# Designing an antibody against a DUF2849 domain protein

The starting design is an antibody Fv that sits against a helix and a neighbouring strand and loop of a DUF2849 domain-containing protein from Alphaproteobacteria.

Target: MVVKVLTANRLIDGQAVWLGADGSWQETINGALVARHAEAVSALEDAGKVAAKANLVVDVNLIDVEERDEGLYPIRLRERIRLSGPTIITLGQSFLKQAS

Starting design: VH: EVQLVESGPALVKPTQTLTLTCSFSGFSFSTSGMHASWIRQPPGKALEWLALIIFNPEDDYITYSSSLKTRLTISKDTSKSQVVLTMTNMDPVDTATYYCARILLSGGTVGLDLDLWGRGTLVTVSS VL: QPVLTQPPSASGTPGQRVTISCSGSSSDVFGLWGSWYQQVPGTAPKLLIYGANKRASGVPDRFSGSKSATSASLAISGLQSEDEADYYCAAYDGKYPTIEVFGGGTKLTVL

Predicted starting complex, target first:
């Protein structure tokens, strides 16, 4: 099932973050607030506008994710890469596991 | 220590325009900005949110209560460390204590938590 | 303007645990900016809880917040006479066009 989460980069250090259900920006996708309805999508959009205007985050985006047994899985590859930060080693290990 | 103080008239006649000023002191403007909300409370009644401003050097983010939007204007004067609320066409039902409160986005949260409140100013609307 | 639903009153005796509930119209986003305010009569409100369960600076740990999919709750353990006040929840309610909505308030009486 494809749903939406809100992601951005924290202004002070560039860290990829996701908006959590508790209203905090988290460094992992695991606790992200999942929007399944138009009202929830609007709430994520409002939160993103406020945080961007307050110069807390930049590059605010709603992204499509699948809810899987192992957690939230971004549909787009660029967003999956952002889950592990800038470490190419982590990305390569994930790729090798899938290939085997 | 950061403080907020509301100022404005204690008495307003029906149809007049109310102007309230929220003065910030002890606040470092350069790093956090002046993010504020206005809230009112009629005597013996619940809190009612009116408006907010999220400070931005290029273009502030401002929003109003939908039921009062046509009567409200919020603005800032950074040189005086002030946020100003204007409410047009006052009516006796608008009699309330008016508060300003700071929105603090600490801890990286996007919550609109009102972590510091002024003491409030009572505005009575009467002939 | 819609409000979050709170009981109009609550009571307890010193030492007891009291809970105050707050519910909104939308379960998907209820409690996303969730906060609780204490207002002692004659004074301005004071922030107690934010982010559904985080205590504001200087708030005793006998105050706690929690939420479920449909409601938020403020709990006060070890109730003291100074806790007699009005309590307001505030949260985003997706039915409303505004970013934040207050509850109707709960008057807590300490017997």
């Amino acid at each position: 099932m494809v749903v939406k989460v809100l992601t951005a980069n924290r202004l002070i250090d560039g860290q990829a973050v996701w908006l959590g259900a508790d209203g905090s920006w988290q460094e992992t996708i695991n606790g992200a607030l999942v929007a399944r309805h138009a009202e929830a999508v609007s709430a994520l959009e409002d939160a993103g506008k406020v945080a961007a205007k307050a110069n807390l985050v930049v590059d605010v985006n709603l992204i499509d994710v699948e809810e899987r047994d192992e957690g939230l899985y971004p549909i787009r590859l660029r967003e999956r890469i952002r889950l592990s930060g800038p470490t190419i080693i982590t990305l390569g290990q994930s790729f090798l596991k899938q290939a085997s | 220590e950061v403080q907020l103080v509301e100022s404005g008239p204690a008495l307003v006649k029906p149809t007049q325009t109310l102007t309230l000023t929220c003065s910030f002191s002890g606040f470092s403007f350069s790093t956090s900005g002046m993010h504020a909300s206005w809230i009112r409370q009629p005597p013996g009644k619940a809190l009612e949110w009116l408006a907010l401003i999220i400070f931005n050097p290029e273009d502030d983010y401002i929003t109003y209560s939908s039921s009062l939007k046509t009567r409200l204007t919020i603005s800032k004067d950074t040189s005086k460390s002030q946020v100003v609320l204007t409410m047009t066409n006052m009516d006796p039902v608008d009699t309330a204590t008016y508060y300003c409160a700071r929105i603090l986005l600490s801890g990286g949260t996007v919550g609109l938590d009102l972590d510091l409140w002024g003491r409030g100013t009572l505005v009575t609307v009467s002939s | 303007q819609p409000v979050l639903t709170q009981p109009p009153s609550a009571s307890g005796t010193p030492g007891q645990r009291v809970t105050i509930s707050c519910s909104g119209s939308s379960s998907d986003v209820f409690g996303l900016w969730g906060s609780w305010y204490q207002q002692v009569p004659g004074t301005a409100p004071k922030l107690l809880i934010y982010g559904a369960n985080k205590r504001a600076s200087g708030v005793p740990d006998r105050f706690s917040g929690s939420k479920s999919a449909t409601s938020a709750s403020l709990a006060i353990s070890g109730l003291q006479s100074e806790d007699e006040a009005d309590y307001y929840c505030a949260a985003y309610d997706g039915k409303y066009p505004t970013i934040e909505v207050f509850g109707g308030g709960t008057k807590l009486t300490v017997l």

None of these antibodies has been made or assayed; their structures and binding effects are all predictions. HC and LC mark heavy- and light-chain residues, and unprefixed residues belong to the target. Numbering is sequential along each chain.

Along the helix, HC H35, HC I54 and HC Y61 cover the patch formed by K49, V50, K53 and A54, while HC D59 forms a salt bridge with K53. LC W33 and LC Y92 meet the helix around A43. From CDR-H3, HC V110 makes a backbone hydrogen bond with G23 in the strand.

Each design is compared with the parent sequence, the best so far, and its substitutions are kept only if it improves on that parent.

## HC D59→T / HC D60→S / LC G94→H

Q: What happens when two CDR-H2 aspartates become neutral and a CDR-L3 glycine becomes histidine?

A: The design is a much poorer predicted binder, with no reliable placement on the target. In the parent, HC D59 pairs with K53, HC D60 grazes it and LC G94 skims E39. Losing negative charge beside the lysine is a plausible cause, though the histidine may contribute.

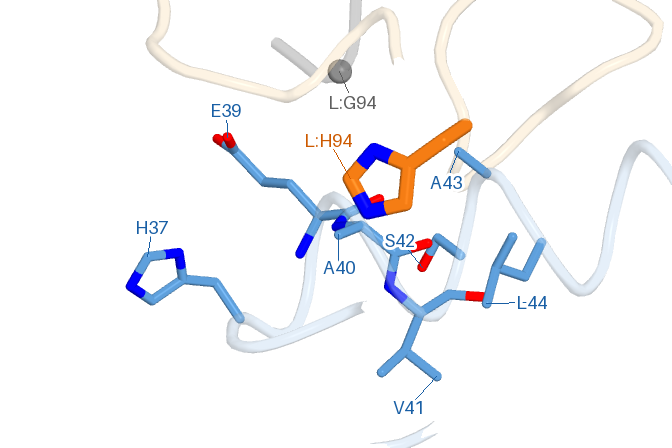
LC G94→H overlaid on the parent's pose near E39, A40 and A43, with the old side chain gray, the new one orange and target residues blue. Dashes in these pictures mark polar contacts in a single prediction; the text follows the consensus of the predictions, so the two can differ.

## HC Y61→V / HC T109→E

Q: How do valine in CDR-H2 and glutamate in CDR-H3 fare?

A: They give a far poorer predicted binder whose position is uncertain. HC Y61 normally lies across K49, V50 and K53, a span valine probably cannot cover. The glutamate also puts a charge where threonine rests against S24.

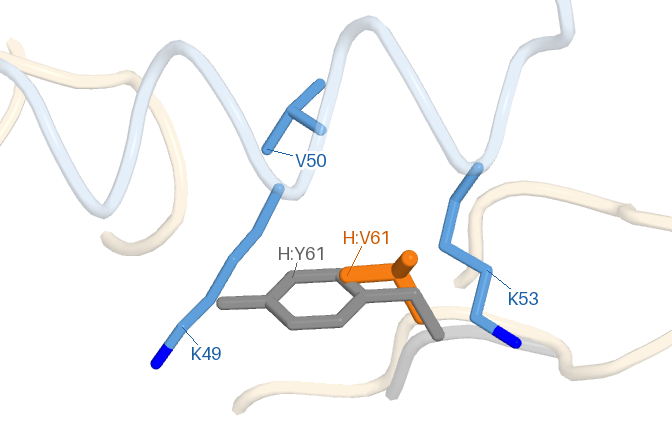
HC Y61→V overlaid on the parent's pose, with K49, V50 and K53.

## HC L105→I / HC G108→N / HC L112→R

Q: What do isoleucine, asparagine and arginine do to CDR-H3?

A: This is a much better predicted binder, and it becomes the parent sequence. HC L112 only brushes V50, whereas the arginine forms a salt bridge with D46. HC I105 keeps the leucine's contact with L56 and adds A54, while HC N108, like the glycine, touches the target lightly.

HC Y61 also gains a hydrogen bond to D46. Along the strand, HC G107 bonds backbone to backbone with W25, and HC T109 takes over the G23 bond from HC V110. Matching the acidic D46 and fitting the strand both seem helpful, but no substitution is tested alone.

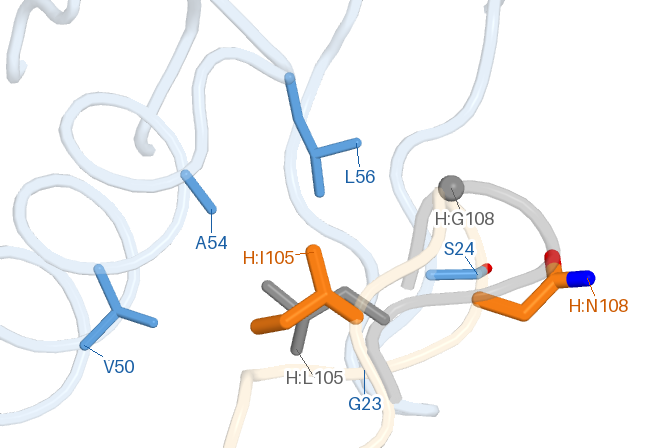
HC L105→I and HC G108→N, with G23, S24, V50, A54 and L56.

## HC S106→G / HC T109→V / LC G94→L

Q: What follows from glycine and valine in CDR-H3, plus leucine in CDR-L3?

A: A much poorer predicted binder results. LC L94 gains contact with A40 and A43, but HC G106 loses the serine's light touch on L56, and the backbone bonds from HC 109 to G23 and HC G107 to W25 disappear. LC W33 also loses its hold on G20 and A43. The added nonpolar contact apparently cannot offset these losses.

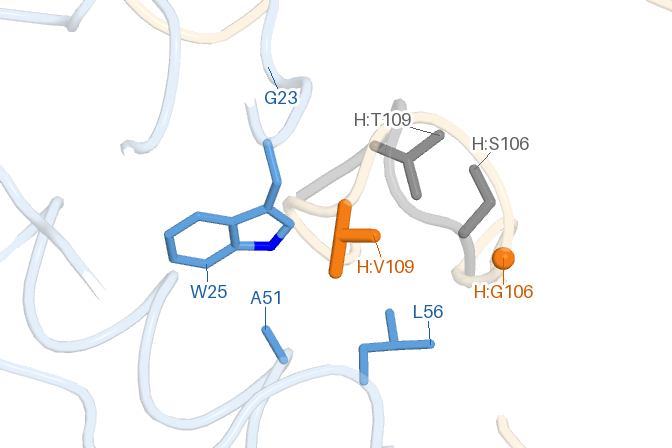
HC T109→V and HC S106→G, with G23, W25, A51 and L56.

## HC I54→L / LC G51→K / LC P97→E

Q: What if CDR-H2 takes a leucine while CDR-L2 and CDR-L3 each gain a charge?

A: The antibody is a far poorer predicted binder and sits differently. HC 54 leaves V50, K53 and A54 for V58. Neither new charge finds a steady partner, whereas LC G51 and LC P97 lightly touch the target, including D22 and D46 respectively. Which substitution drives the move is unclear.

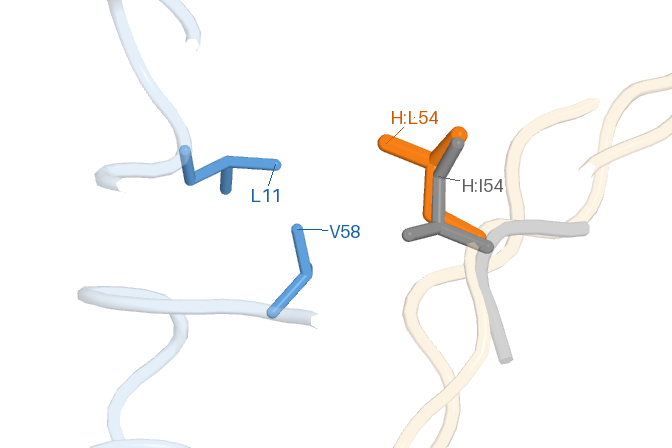
HC I54→L near L11 and V58, with the parent overlaid on the new pose.

## HC Y61→R / LC P97→S

Q: Can arginine stand in for the CDR-H2 tyrosine, alongside serine in CDR-L3?

A: This pair makes a much poorer predicted binder that cannot be placed with confidence. The tyrosine bonds to D46 and lies against V50 and K53, whose charge might repel arginine. Replacing the proline, which skims S42 and D46, may also loosen CDR-L3.

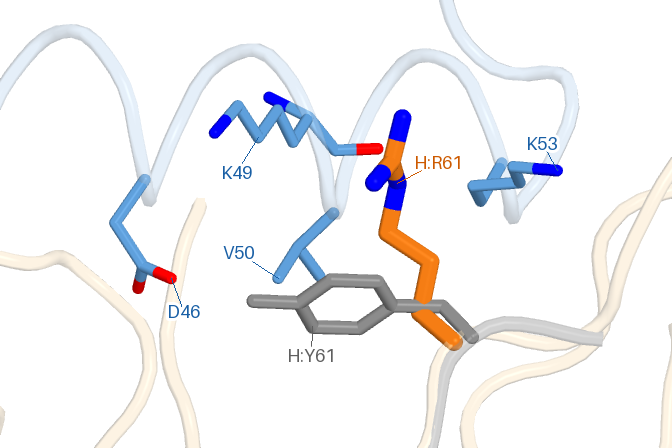
HC Y61→R overlaid on the parent's pose, with D46, K49, V50 and K53.

## HC I105→F / HC G111→F / LC Y92→P

Q: How does the site respond to two phenylalanines in CDR-H3 and proline in CDR-L3?

A: The design is a poorer predicted binder. HC F105 adds V50 to its contacts with A54 and L56, and HC F111 meets D22 and G23 where glycine only grazes V50. However, LC P92 loses the tyrosine's contact with A43, and LC W33 its bond to G20. The backbone bonds to W25 and G23 each slip one residue, to HC N108 and HC V110, which may be a less favorable alignment.

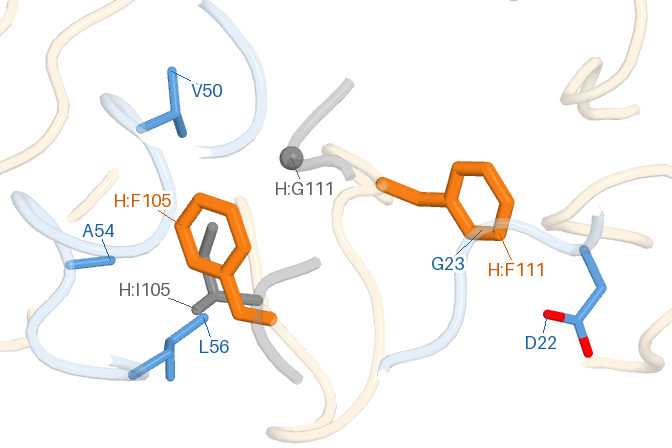
HC I105→F and HC G111→F, with D22, G23, V50, A54 and L56.

## LC D28→N / LC F30→I

Q: What comes of asparagine and isoleucine in CDR-L1?

A: They yield a better predicted binder, which becomes the parent sequence. LC N28 gives up the aspartate's hydrogen bond and packing with H37, and LC 30 has no steady contact before or after. Elsewhere, LC T98 gains a hydrogen bond to S42. The light-chain loops may settle differently, but the substituted residues' own contacts do not explain the gain.

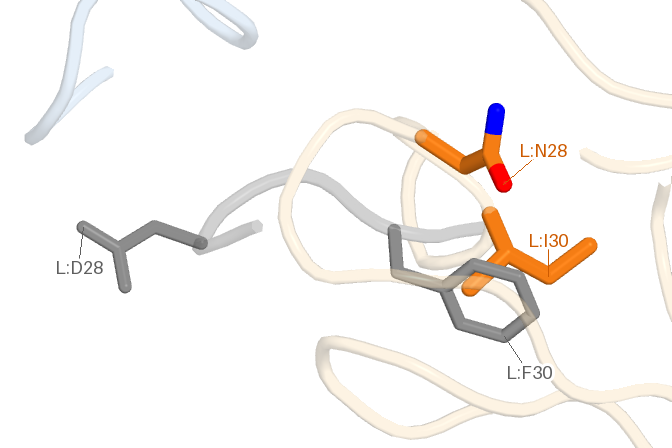
LC D28→N and LC F30→I, with the parent overlaid on the new pose and no target residue near enough to draw.

## HC R112→L / LC L32→I / LC Y92→L

Q: What if leucine returns to CDR-H3, with isoleucine in CDR-L1 and leucine in CDR-L3?

A: The result is a much poorer predicted binder. D46 loses both its salt bridge to the arginine and its contact with LC 92. LC I32 keeps L33 but drops A40, and the strand bonds slip by one residue. This fits an important role for D46 without isolating it.

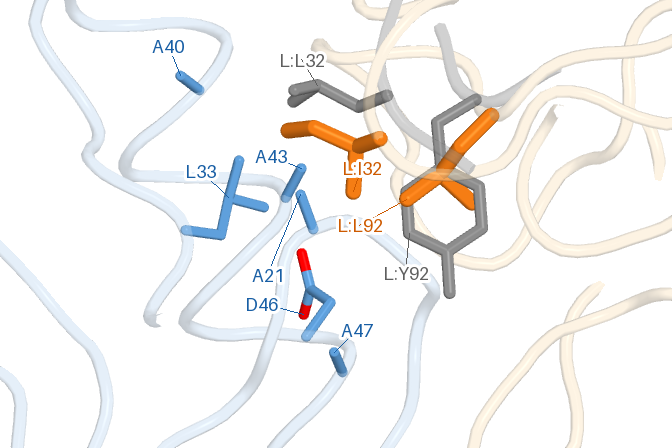
LC L32→I and LC Y92→L, with L33, A40, A43 and D46.

## HC G33→R / LC V29→S

Q: What is the effect of arginine in CDR-H1 and serine in CDR-L1?

A: Together they make a far poorer predicted binder. HC 33 has no lasting contact either way, and LC S29 loses the valine's slight touch on E39. Also gone are the bonds from HC T109 to G23 and LC T98 to S42, and the contact of LC L32 with A40, suggesting an indirect effect on loop shape.

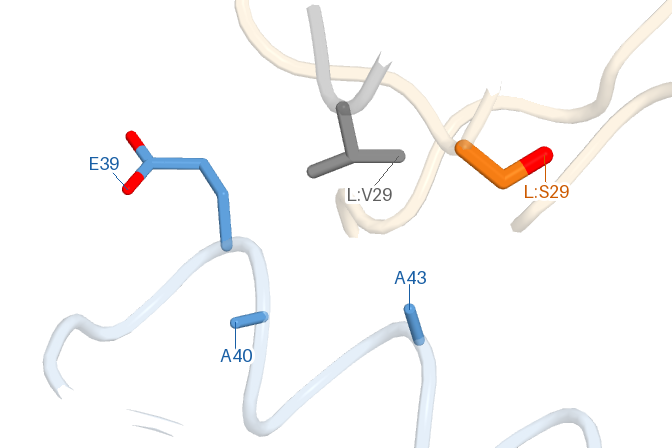
LC V29→S, with E39, A40 and A43.

## HC G111→L / LC L32→I

Q: How does leucine in place of a CDR-H3 glycine combine with isoleucine in CDR-L1?

A: The combination is a much poorer predicted binder. HC 111 goes from grazing V50 to pressing on G23, HC T109 loses its bond there, and the W25 bond moves to HC N108. LC I32 again misses A40. Although LC K54 gains a salt bridge with D22, the leucine may crowd CDR-H3 out of position.

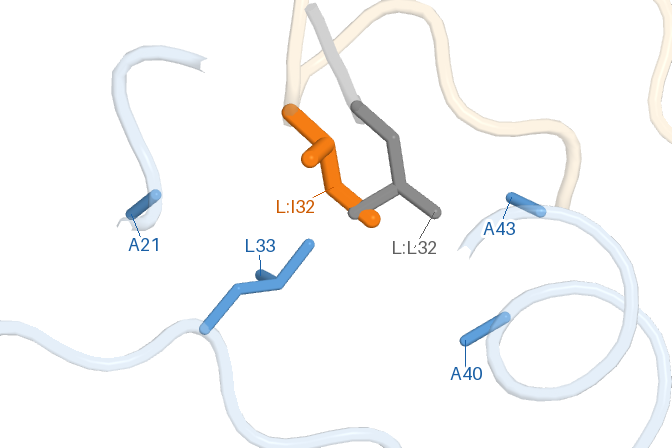
LC L32→I, with A21, L33, A40 and A43.

## HC G111→L / LC V29→S

Q: And if that CDR-H3 leucine comes with serine in CDR-L1?

A: This too is a far poorer predicted binder. HC L111 meets G23, and the parent's backbone bonds to the strand give way to different hydrogen bonds. LC 29 no longer reaches E39, and LC L32 parts from A40. The repeated rearrangement suggests that a side chain at HC 111 disturbs the loop.

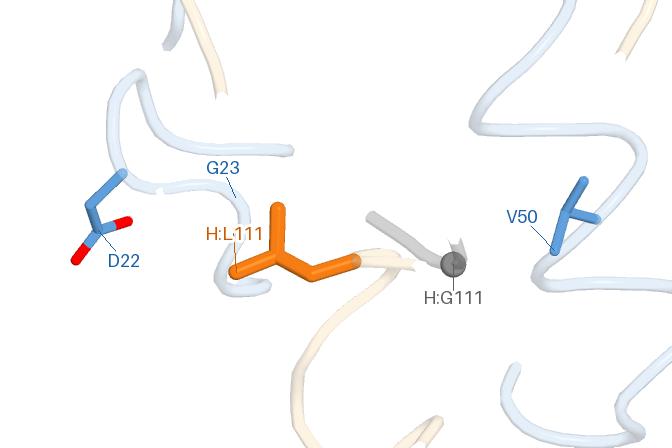
HC G111→L, with D22, G23 and V50.

## HC D59→Q / LC S26→L

Q: What do glutamine in CDR-H2 and leucine in CDR-L1 bring?

A: They produce a much poorer predicted binder with no dependable pose. In the parent, LC S26 only skims E39, while HC D59 holds K53 by a salt bridge and a backbone hydrogen bond. Glutamine, like threonine earlier, lacks the charge, which is a likely but unproven explanation.

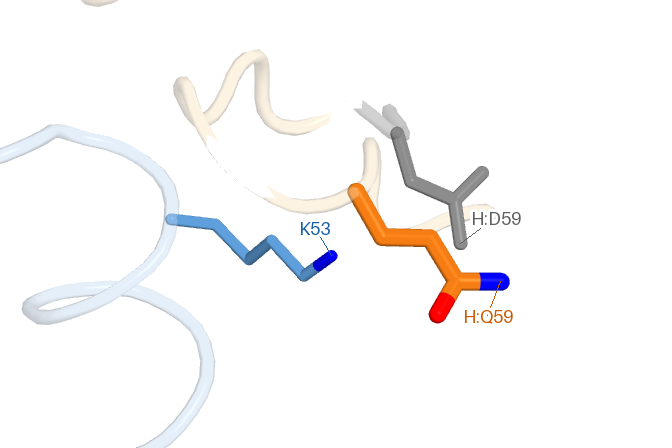
HC D59→Q overlaid on the parent's pose, with K53.

## HC F29→L / HC G111→L / LC K95→P

Q: How do leucines in CDR-H1 and CDR-H3 fare with proline in CDR-L3?

A: A far poorer predicted binder emerges, and its placement is unresolved. Neither HC F29 nor LC K95 steadily touches the target in the parent, and HC G111 just brushes V50. Direct contacts explain little, though all three substitutions could alter loop shape.

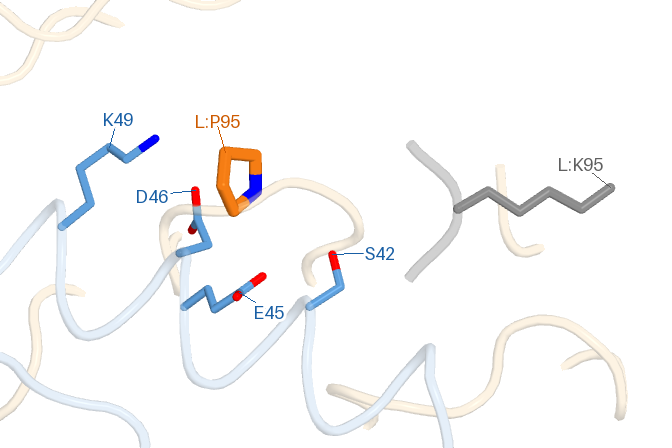
LC K95→P overlaid on the parent's pose, with S42, E45, D46 and K49.

## LC V29→S / LC Y96→G

Q: What happens with smaller residues in CDR-L1 and CDR-L3?

A: The design is a much poorer predicted binder. LC 96 has no steady contact in either form, and LC 29 loses only its light touch on E39. Yet LC L32 again leaves A40 and LC T98 releases S42. New contacts from HC V110 to A47 and LC K54 to D22 apparently do not compensate.

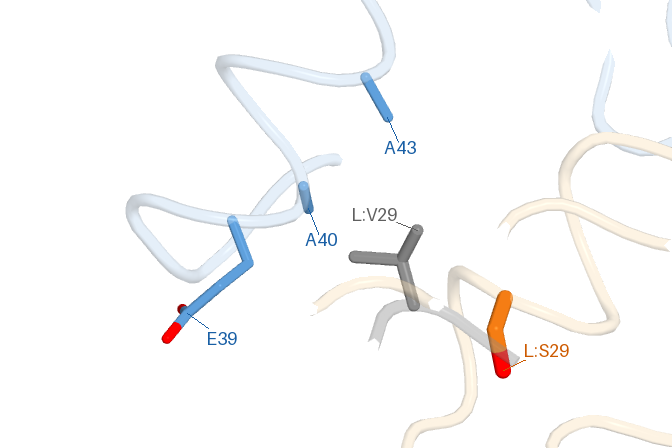
LC V29→S beside E39, A40 and A43.

## HC N108→L / LC V29→N

Q: What if CDR-H3 loses an asparagine and CDR-L1 gains one?

A: The exchange gives a far poorer predicted binder. Both positions remain marginal contacts, HC 108 by the strand and LC 29 by E39. However, HC G107 loses its W25 bond, the G23 bond shifts to HC V110, and LC L32 loses A40, with gains again at A47 and D22. Asparagine, like serine, may support CDR-L1 less well than nonpolar valine.

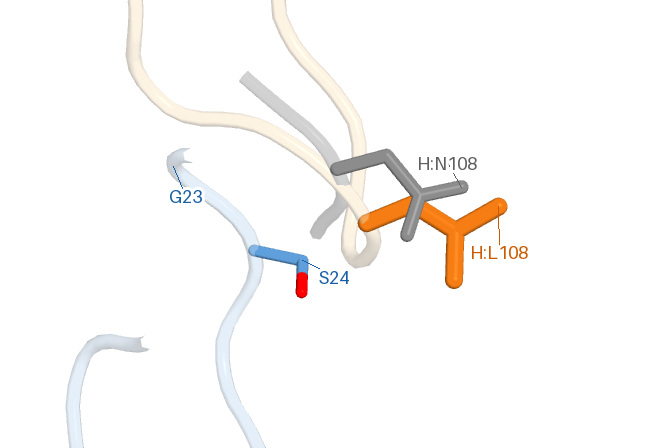
HC N108→L, with G23 and S24.

## HC G111→T / LC S26→N

Q: How does threonine at the CDR-H3 glycine do, with asparagine in CDR-L1?

A: This design is a much poorer predicted binder. LC 26 skims E39 as before. HC T111 lies against G23, as leucine and phenylalanine do, the strand bonds slip by one residue, and LC W33 loses its bond to G20. Even a modest side chain seems to displace the loop.

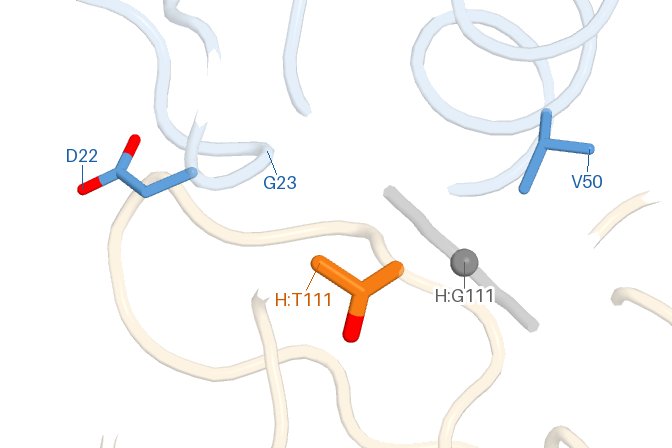
HC G111→T, with D22, G23 and V50.

## HC R112→L / LC V29→S / LC L32→I

Q: What results from leucine in CDR-H3 with both serine and isoleucine in CDR-L1?

A: It is a far poorer predicted binder, lacking a trustworthy pose. Leucine cannot keep the arginine's salt bridge with D46. The CDR-L1 residues lie by E39, L33 and A40 in the parent, and each of their substitutions accompanies loss of the A40 contact in earlier designs, so the costs may add up.

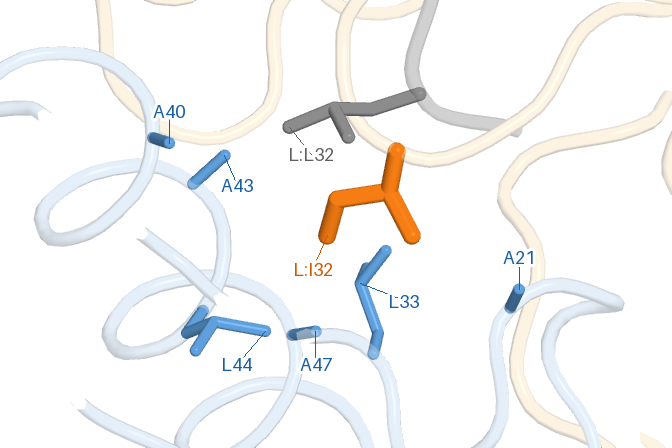
LC L32→I, with L33, A40, A43, L44 and A47.

## The final design and what the target wants

The best design carries HC L105→I / HC G108→N / HC L112→R / LC D28→N / LC F30→I. It is a much better predicted binder than the start, and its interface is modelled with moderate confidence.

Final design: VH: EVQLVESGPALVKPTQTLTLTCSFSGFSFSTSGMHASWIRQPPGKALEWLALIIFNPEDDYITYSSSLKTRLTISKDTSKSQVVLTMTNMDPVDTATYYCARILISGNTVGRDLDLWGRGTLVTVSS VL: QPVLTQPPSASGTPGQRVTISCSGSSSNVIGLWGSWYQQVPGTAPKLLIYGANKRASGVPDRFSGSKSATSASLAISGLQSEDEADYYCAAYDGKYPTIEVFGGGTKLTVL

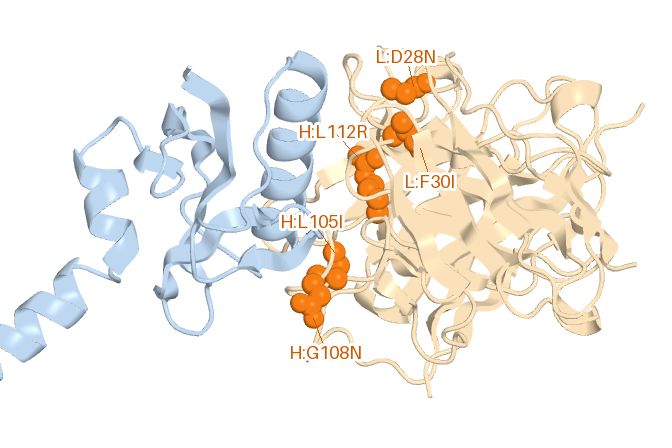
The whole final complex, with the target pale blue, the binder pale orange and side chains that differ from the start as orange spheres.

Because every design changes several residues, the preferences at single positions are inferences. Along the helix, the predictions favor complementary charges: aspartate at HC 59 for K53 and arginine at HC 112 for D46. Tyrosines at HC 61 and LC 92 add broad contact around D46, and isoleucines at HC 54 and HC 105 suit the nonpolar patch of V50, A54 and L56.

At the strand, they favor backbone pairing of HC G107 with W25 and HC T109 with G23, with glycine kept at HC 111. In the light chain, the large ring of LC W33 spans strand, loop and helix, while leucine at LC 32 reaches both L33 and A40, probably supported by valine at LC 29. Asparagine at LC 28 and isoleucine at LC 30 are favored as a pair, despite making no steady contact.

The predictions argue against removing either complementary charge, replacing those tyrosines, adding a side chain at HC 111, making LC 29 polar or putting isoleucine at LC 32. Extra contact from a bulkier residue does not appear to pay when it comes with a disturbed backbone pairing along the strand.